Fitting a nanobody to a GNAT family acetyltransferase

A surface that mixes charged side chains, exposed backbone and hydrophobic patches asks several things of a binder at once. Polar groups that lose their water need new partners, while nonpolar groups need a cover of matching shape. This site on a GNAT family N-acetyltransferase from Acidobacteriota poses that problem for a nanobody. All structures and binding changes here are computed by a model, not measured.

Target sequence: MDALAYRNFASVPRAVNTFDELETARLRLRMFAPGDAFELSAITRDPKVMRYIGEGRPISAQETAANLDSIINAFRRRGFGRWAVIHKDSGRLIGYCGFSTGIPAAGVELAYMLARSFWGYGLATEAARACLRYGFEELRLSAISAITRPSNRRSRRVMEHLAMKFLCEKVYLSYDCVHYSIDRNDFTRDDSTYILHNSRMHDAPA

Starting nanobody: QVQLVESGGGLVQAGGSLRLSCAASGSTLSDYNVGWYRQAPGKQRELVAAILDYGSTLYADSVKGRFTLSRDNAKNTVYLQMNSLKPEDTAVYYCNVIDSPSYWGQGTQVTVSS

Here is the predicted structure of the unmutated complex.
Amino acid sequence: MDALAYRNFASVPRAVNTFDELETARLRLRMFAPGDAFELSAITRDPKVMRYIGEGRPISAQETAANLDSIINAFRRRGFGRWAVIHKDSGRLIGYCGFSTGIPAAGVELAYMLARSFWGYGLATEAARACLRYGFEELRLSAISAITRPSNRRSRRVMEHLAMKFLCEKVYLSYDCVHYSIDRNDFTRDDSTYILHNSRMHDAPA
Amino acid sequence: QVQLVESGGGLVQAGGSLRLSCAASGSTLSDYNVGWYRQAPGKQRELVAAILDYGSTLYADSVKGRFTLSRDNAKNTVYLQMNSLKPEDTAVYYCNVIDSPSYWGQGTQVTVSS
């Protein structure tokens, strides 16, 4: 068999159009900037927030800055990725929501993380619903996955509120995980606020 | 088609260091979760370190504090810095995209003598 093994992976999609912001009733999902590192690190040092992310522990300000750099570069390269989630009333960066591509078998994966003080208000679902709509309508994705630990009930509840269906249990990154998915044809948009902004094209309300 | 090539192995005394490289062609490596695995004779291949598409790193307990992953996107390369090497680190080391159906390369041999 071939000693220089070729790997066959599904292509990572690239956006045709890039919008610089998604707006919902209570949130603005904007592109990250390097200056966000300080606010983001305040969230990633919280052990309850990080319990089900990565190794399940808080990460340093340096690790957070490296993650932020990766998010910014991936977004610049692909035209989509993880959005900074801004809470309109407070003006605060409260986390991220958007997409990852790291697991080829999962395709495009929905990912979200919010500061603990903003849990329990439906904000993760609000951000993620906007991201699902963006993924299906603008990125033309056929399906979107979400993957988490079985014990992460909060994240699983968000997936269920989004009408994502449990697909299977599977080991990812040597962790036992649950894999949820939603096909484009099963996504039903609602009447919630959804406004796309593109500074180069003069955004219109959705 | 992604092609991954491991290099940087060798023979080293216990307590020494090596840096392994995983160079990719045919795709952008930073789009994927990439892992270093090792396989000692008669053992199953195990994941020892991973760098995720968003830059987070994960380490097996046996290597935490001694091994460090990094990525150079300009060279499309992932590095594994291995410090304070122990004889039980002796193995063939492989890199691959994590959780994918793929072929394993030849790997790079690391041998740590006492």
């Amino acid at each position: 068999m071939d000693a220089l093994a070729y790997r066959n992976f599904a292509s990572v999609p690239r956006a045709v159009n890039t919008f610089d912001e998604l707006e919902t009733a209570r949130l603005r999902l904007r592109m990250f900037a390097p200056g966000d590192a300080f606010e983001l690190s305040a969230i990633t040092r919280d052990p309850k927030v990080m319990r089900y992310i990565g190794e399940g522990r808080p990460i340093s300000a340096q690790e957070t800055a490296a993650n932020l750099d990766s998010i910014i570069n991936a977004f610049r390269r692909r035209g989509f990725g993880r959005w900074a989630v801004i809470h309109k009333d407070s003006g605060r960066l409260i986390g991220y929501c958007g997409f990852s591509t790291g697991i080829p078998a999962a395709g495009v994966e929905l990912a979200y993380m919010l500061a603990r003080s903003f849990w329990g208000y439906g904000l993760a679902t609000e951000a993620a619903r906007a991201c699902l709509r963006y993924g299906f309508e603008e990125l033309r994705l056929s399906a979107i996955s979400a993957i988490t630990r079985p014990s992460n009930r909060r994240s699983r509840r968000v997936m269920e509120h989004l009408a994502m269906k449990f697909l299977c249990e599977k080991v990812y990154l040597s962790y036992d995980c649950v894999h949820y998915s939603i096909d484009r044809n099963d996504f039903t948009r609602d009447d919630s606020t959804y406004i796309l902004h593109n500074s180069r094209m003069h955004d219109a309300p959705a | 088609q992604v092609q991954l090539v491991e290099s940087g192995g060798g023979l080293v005394q216990a307590g020494g260091s090596l840096r392994l490289s995983c160079a990719a062609s045919g795709s952008t490596l930073s789009d994927y979760n990439v892992g270093w695995y090792r396989q000692a004779p008669g053992k199953q291949r195990e994941l020892v370190a991973a760098i995720l598409d968003y830059g987070s790193t994960l380490y097996a307990d046996s290597v935490k504090g001694r091994f460090t992953l990094s990525r150079d996107n300009a060279k499309n390369t992932v590095y594994l810095q291995m410090n304070s090497l122990k004889p039980e680190d002796t193995a063939v080391y492989y890199c691959n995209v994590i959780d994918s159906p793929s072929y394993w390369g030849q790997g790079t041999q690391v041998t740590v003598s006492s």

Residues are numbered sequentially along each chain, not by an antibody scheme. Each variant is built on the running best, initially the starting nanobody, and compared with it.

The first variant combines D31S, N33D and Y103F, and predicted affinity is far lower. Binder Asp31 had formed salt bridges with target Arg77 and Arg78, Asn33 had shared a backbone hydrogen bond with target Gly102, and Tyr103 had touched target Ala5 and Arg7. Serine cannot keep the salt bridges, a plausible cost, but no reliable structure emerges to confirm it.

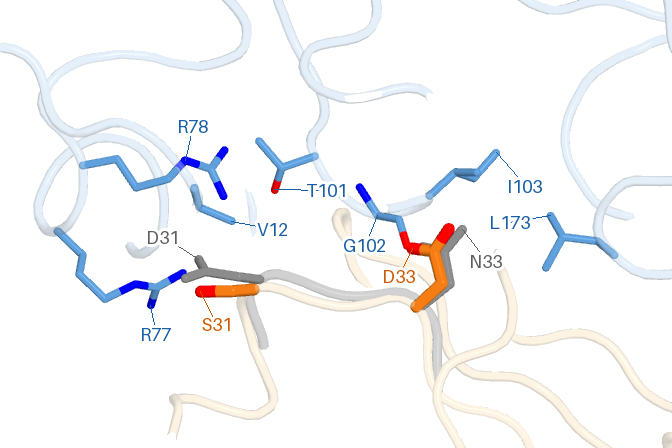
D31S and N33D overlaid on the earlier pose near target Arg77, Arg78 and Gly102, with old side chains gray, new ones orange and target residues blue. These views use one predicted model apiece and draw its polar contacts as dashes; the text follows the consensus of the predictions, so the two can differ.

With Y54D, L58I, I98V and D99N, computed binding goes down sharply. Binder Tyr54 had rested against target Arg82, and the other three residues had all contacted target Leu173. The variant cannot be placed with confidence, so the loss cannot be traced to one swap.

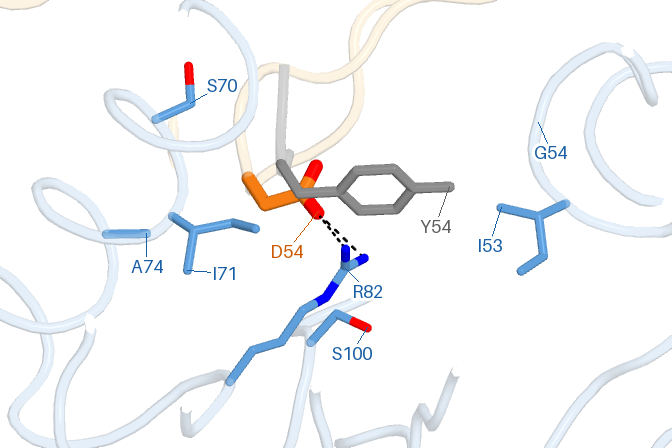
Y54D beside target Ile53, Ile71 and Arg82.

L58Q, in CDR2, comes out ahead in the prediction and becomes the running best. Leucine had touched target Gly54, Glu55 and Leu173, whereas glutamine touches only Glu55. A polar amide may be a better neighbor for that carboxylate, although the contacts alone do not explain the gain.

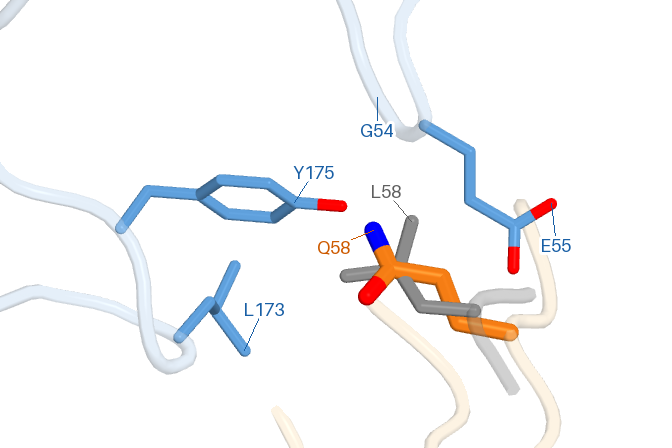
L58Q with target Gly54, Glu55 and Leu173.

For D53G, T57P, D99N and S102K, the predicted effect is strongly negative, with no dependable binding geometry. Binder Asp53 had hydrogen-bonded to the backbone of target Thr101 and Gly102, and Asp99 to that of target Leu173; binder Thr57 and Ser102 had only grazed the surface. Glycine removes the Asp53 side chain and proline restricts the backbone, either of which could unsettle CDR2.

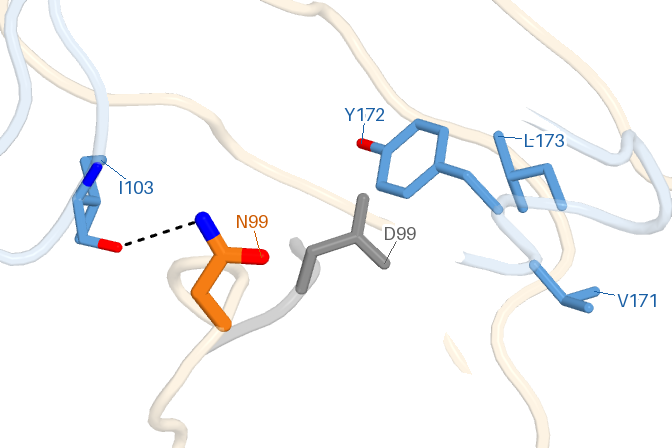
D99N near target Tyr172 and Leu173.

The single swap Y32L is computed to be unfavorable. In CDR1, Tyr32 lies against target Phe9, Val12 and Pro104 and hydrogen-bonds to the backbone of target Ala10. Leucine retains only the Pro104 contact, which suggests that this patch needs the ring's breadth and perhaps its hydroxyl.

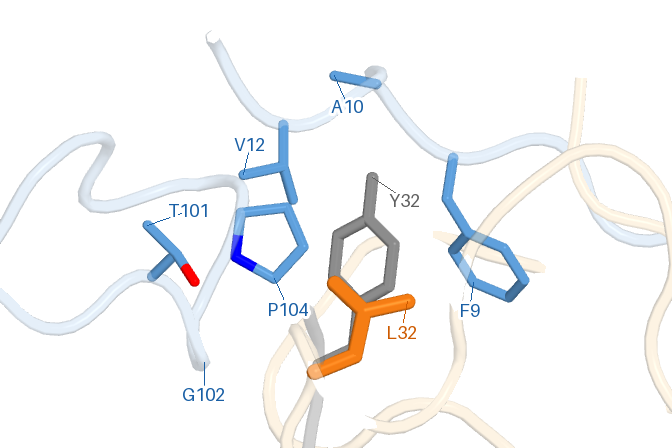
Y32L among target Phe9, Ala10, Val12 and Pro104.

Y54D, Q58Y and P101D together come out behind in the prediction. Binder Asp54 gains a salt bridge with target Arg82, and Tyr58 spreads over target Gly54, Glu55, Leu173 and Tyr175. Binder position 101 makes no lasting contact either way, but nearby Asp99 loses its bond to target Leu173 and Ser100 leaves target Pro104. These CDR3 losses, or the missing ring at 54, may outweigh the gains.

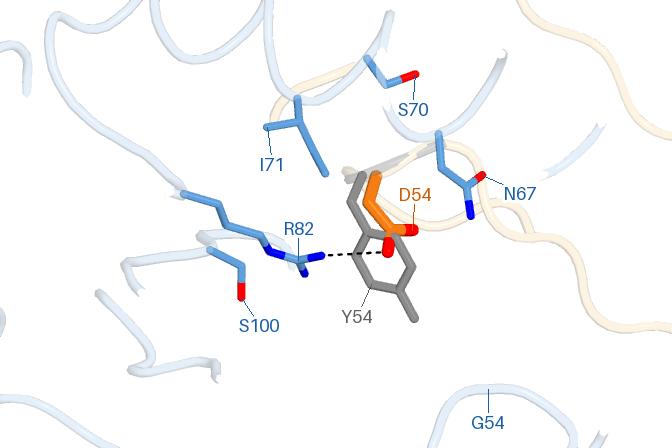
Y54D with target Asn67, Ile71 and Arg82.

With T28I, N33G and Y54W, predicted affinity is higher, and all three join Gln58 in the running best. Binder residue 28 moves from target Arg77 to Phe9, a natural partner for isoleucine. Gly33 keeps the backbone bond to target Gly102, and the larger Trp54 reaches target Ile53 as well as Arg82. Added nonpolar contact may offset the salt bridge lost between binder Asp31 and target Arg77, though no swap is tested alone.

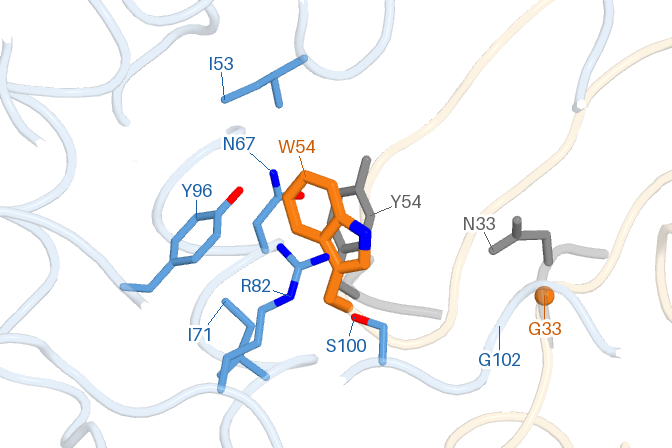
Y54W and N33G near target Ile53, Arg82 and Gly102.

Adding S56M, Q58Y and S100Y makes computed binding go down steeply. Binder Met56 reaches target Gly54 and Tyr175, and Tyr100 meets target Ala105, where the serines had offered little. However, the nanobody shifts: residue 58 keeps target Leu173 but loses Glu55 and Tyr175, and CDR1 gives up contacts with target Arg14, Ala74 and Arg77. The displacement may cost more than the larger side chains earn.

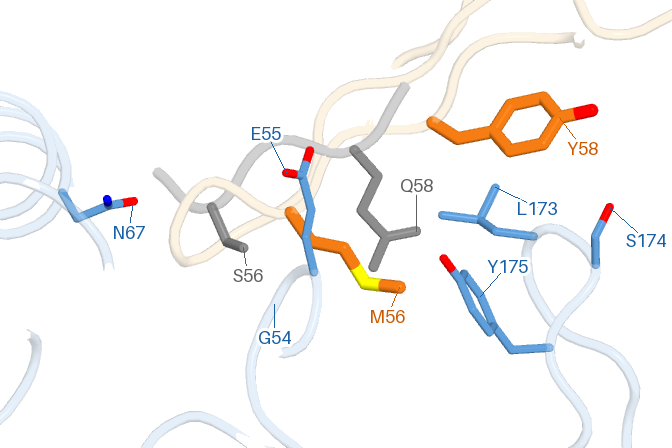
Q58Y and S56M beside target Gly54, Leu173 and Tyr175.

Q58Y, D99Y and S100R are computed to be highly unfavorable, and the model finds no convincing complex. In the running best, binder Asp99 lies along target Ile103, Pro104 and Ala105 and bonds to the Ala105 backbone. A bulky ring may not fit there, and arginine at the previously uninvolved position 100 adds positive charge toward an arginine-rich site.

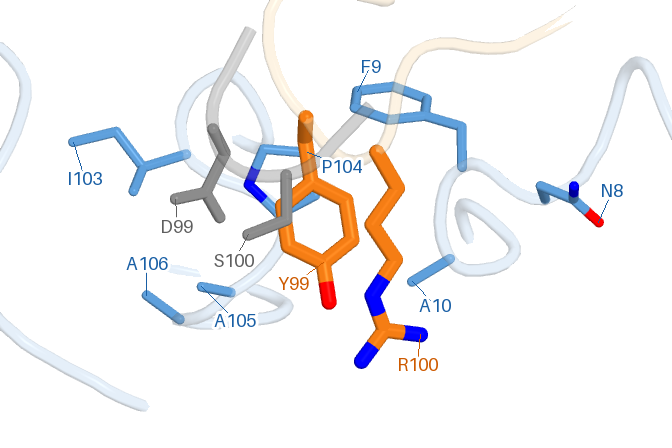
D99Y and S100R near target Phe9, Pro104 and Ala105.

The variant carrying G33D, W54D and Q58Y comes out far behind in the prediction, again without a trustworthy structure. It removes the indole that covered target Ile53 and Arg82 and puts a charge where the binder backbone meets target Gly102. Burying a carboxylate there is likely to be costly.

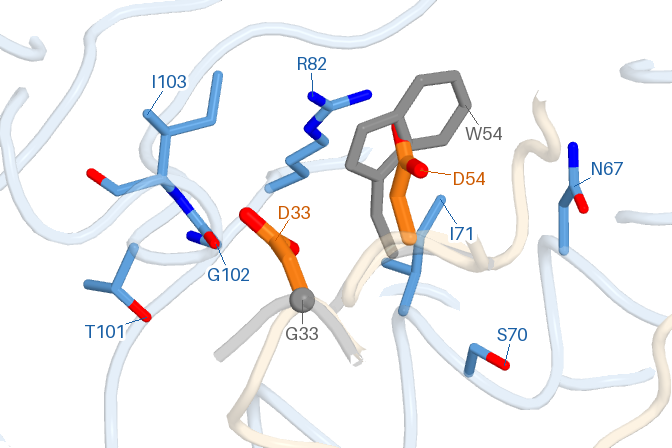
W54D and G33D overlaid on the earlier pose, with target Ile71, Arg82 and Gly102.

For S27G, Y32I and L52F, predicted affinity is much lower. Binder residue 27 loses its hydrogen bond to target Arg14, while Phe52 touches target Leu173 as leucine did. Ile32 holds target Phe9 and Pro104 but loses Val12 and Ala10, and the nanobody changes position. The result agrees with Y32L in suggesting that an aliphatic group is a poor substitute for this tyrosine.

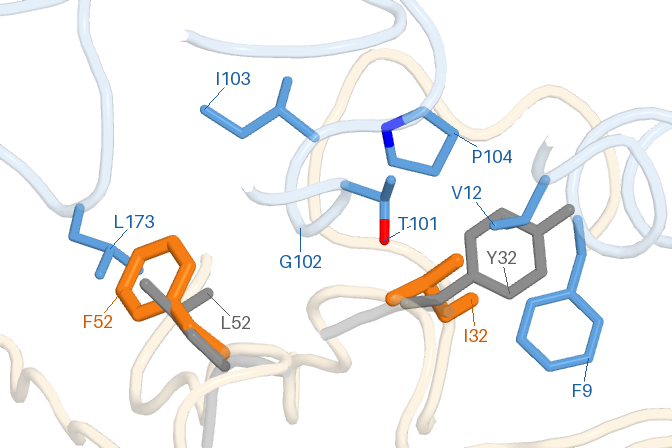
Y32I and L52F with target Phe9, Val12, Pro104 and Leu173.

The predicted effect of A50V, S56M, Q58Y and S100Y is positive, and all four enter the running best. Binder Val50 presses against target Leu173, which alanine had scarcely reached. Met56 meets target Gly54, Tyr58 trades target Glu55 for Gly54 while keeping Leu173 and Tyr175, and Tyr100 covers target Pro104 and Ala105. The last three swaps fared very badly without A50V, so the valine makes the difference in this combination. It may fill a gap and let the larger residues settle without displacing the nanobody.

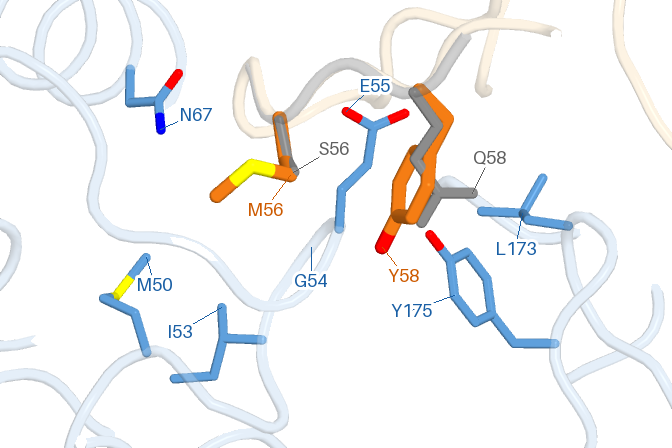
Q58Y and S56M among target Gly54, Glu55, Leu173 and Tyr175.

Y58F leaves predicted affinity about the same, and the running best keeps tyrosine. Phenylalanine still covers target Gly54, Leu173 and Tyr175 and also touches Glu55, so the hydroxyl appears to contribute little.

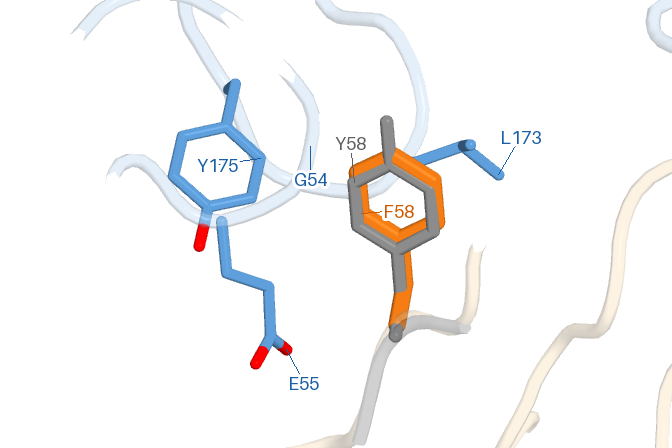
Y58F against target Gly54, Glu55, Leu173 and Tyr175.

With D53F alone, computed binding goes down greatly and no credible arrangement remains. Binder Asp53 had paired with target Arg78 and bonded to the backbone of target Thr101 and Gly102. Phenylalanine can do neither and probably crowds this polar spot.

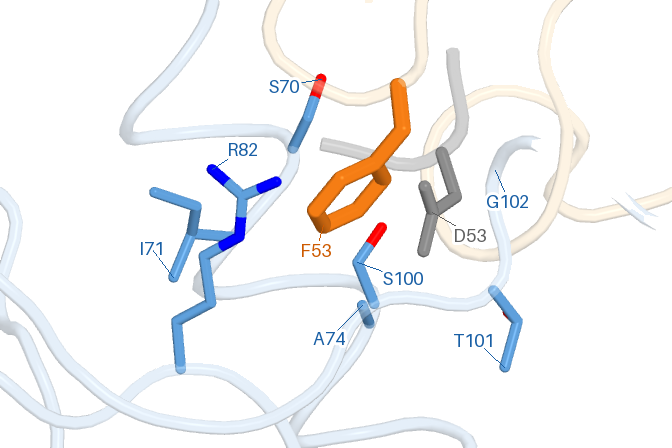
D53F near target Ser100, Thr101 and Gly102.

G33S, W54N and Y58N come out far behind in the prediction. Binder Trp54 had contacted target Ile71, Arg82 and Tyr96, and Tyr58 the patch around target Leu173. Small amides would cover less of both, and serine may crowd target Gly102, but the modelled complex is too uncertain to separate these causes.

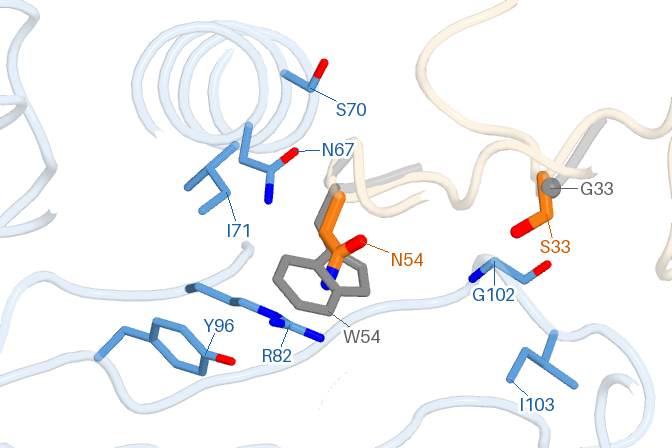
W54N and G33S with target Ile71, Arg82, Tyr96 and Gly102.

The best design overall carries T28I, N33G, A50V, Y54W, S56M, L58Y and S100Y. Its predicted affinity is far higher than that of the starting nanobody, and its interface is modelled with confidence.

Final sequence: QVQLVESGGGLVQAGGSLRLSCAASGSILSDYGVGWYRQAPGKQRELVAVILDWGMTYYADSVKGRFTLSRDNAKNTVYLQMNSLKPEDTAVYYCNVIDYPSYWGQGTQVTVSS

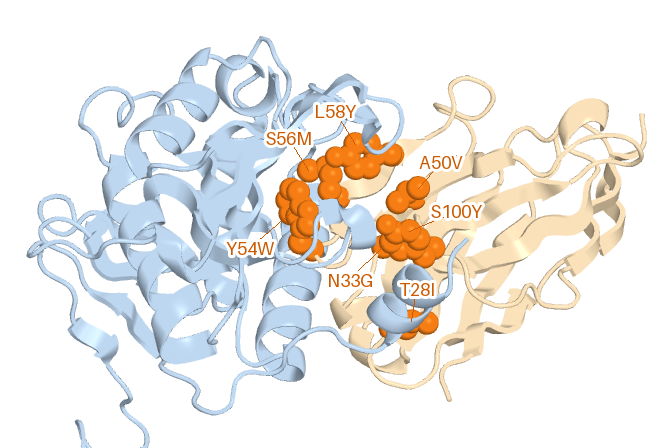
The final complex, with the target pale blue, the binder pale orange and side chains that differ from the start as orange spheres.

The predictions favor a binder with a polar center flanked by nonpolar contacts. At the center, binder Asp53 engages target Arg78 and the Thr101–Gly102 backbone, supported by binder Asp31 and a compact Gly33. On the flanks, they favor Tyr32 and Ile28 against target Phe9, a large aromatic at 54 against target Ile71, Arg82 and Tyr96, and tyrosine or phenylalanine at 58 over target Leu173 and Tyr175. The binder's set of Met56, Tyr58 and Tyr100 is favored only with Val50 alongside. The clearest things to avoid are a bulky nonpolar residue at binder position 53 and an aliphatic one at 32. Small polar residues at 54, aspartate at 33 and replacements for Asp99 also look unfavorable, though that evidence comes only from combined swaps.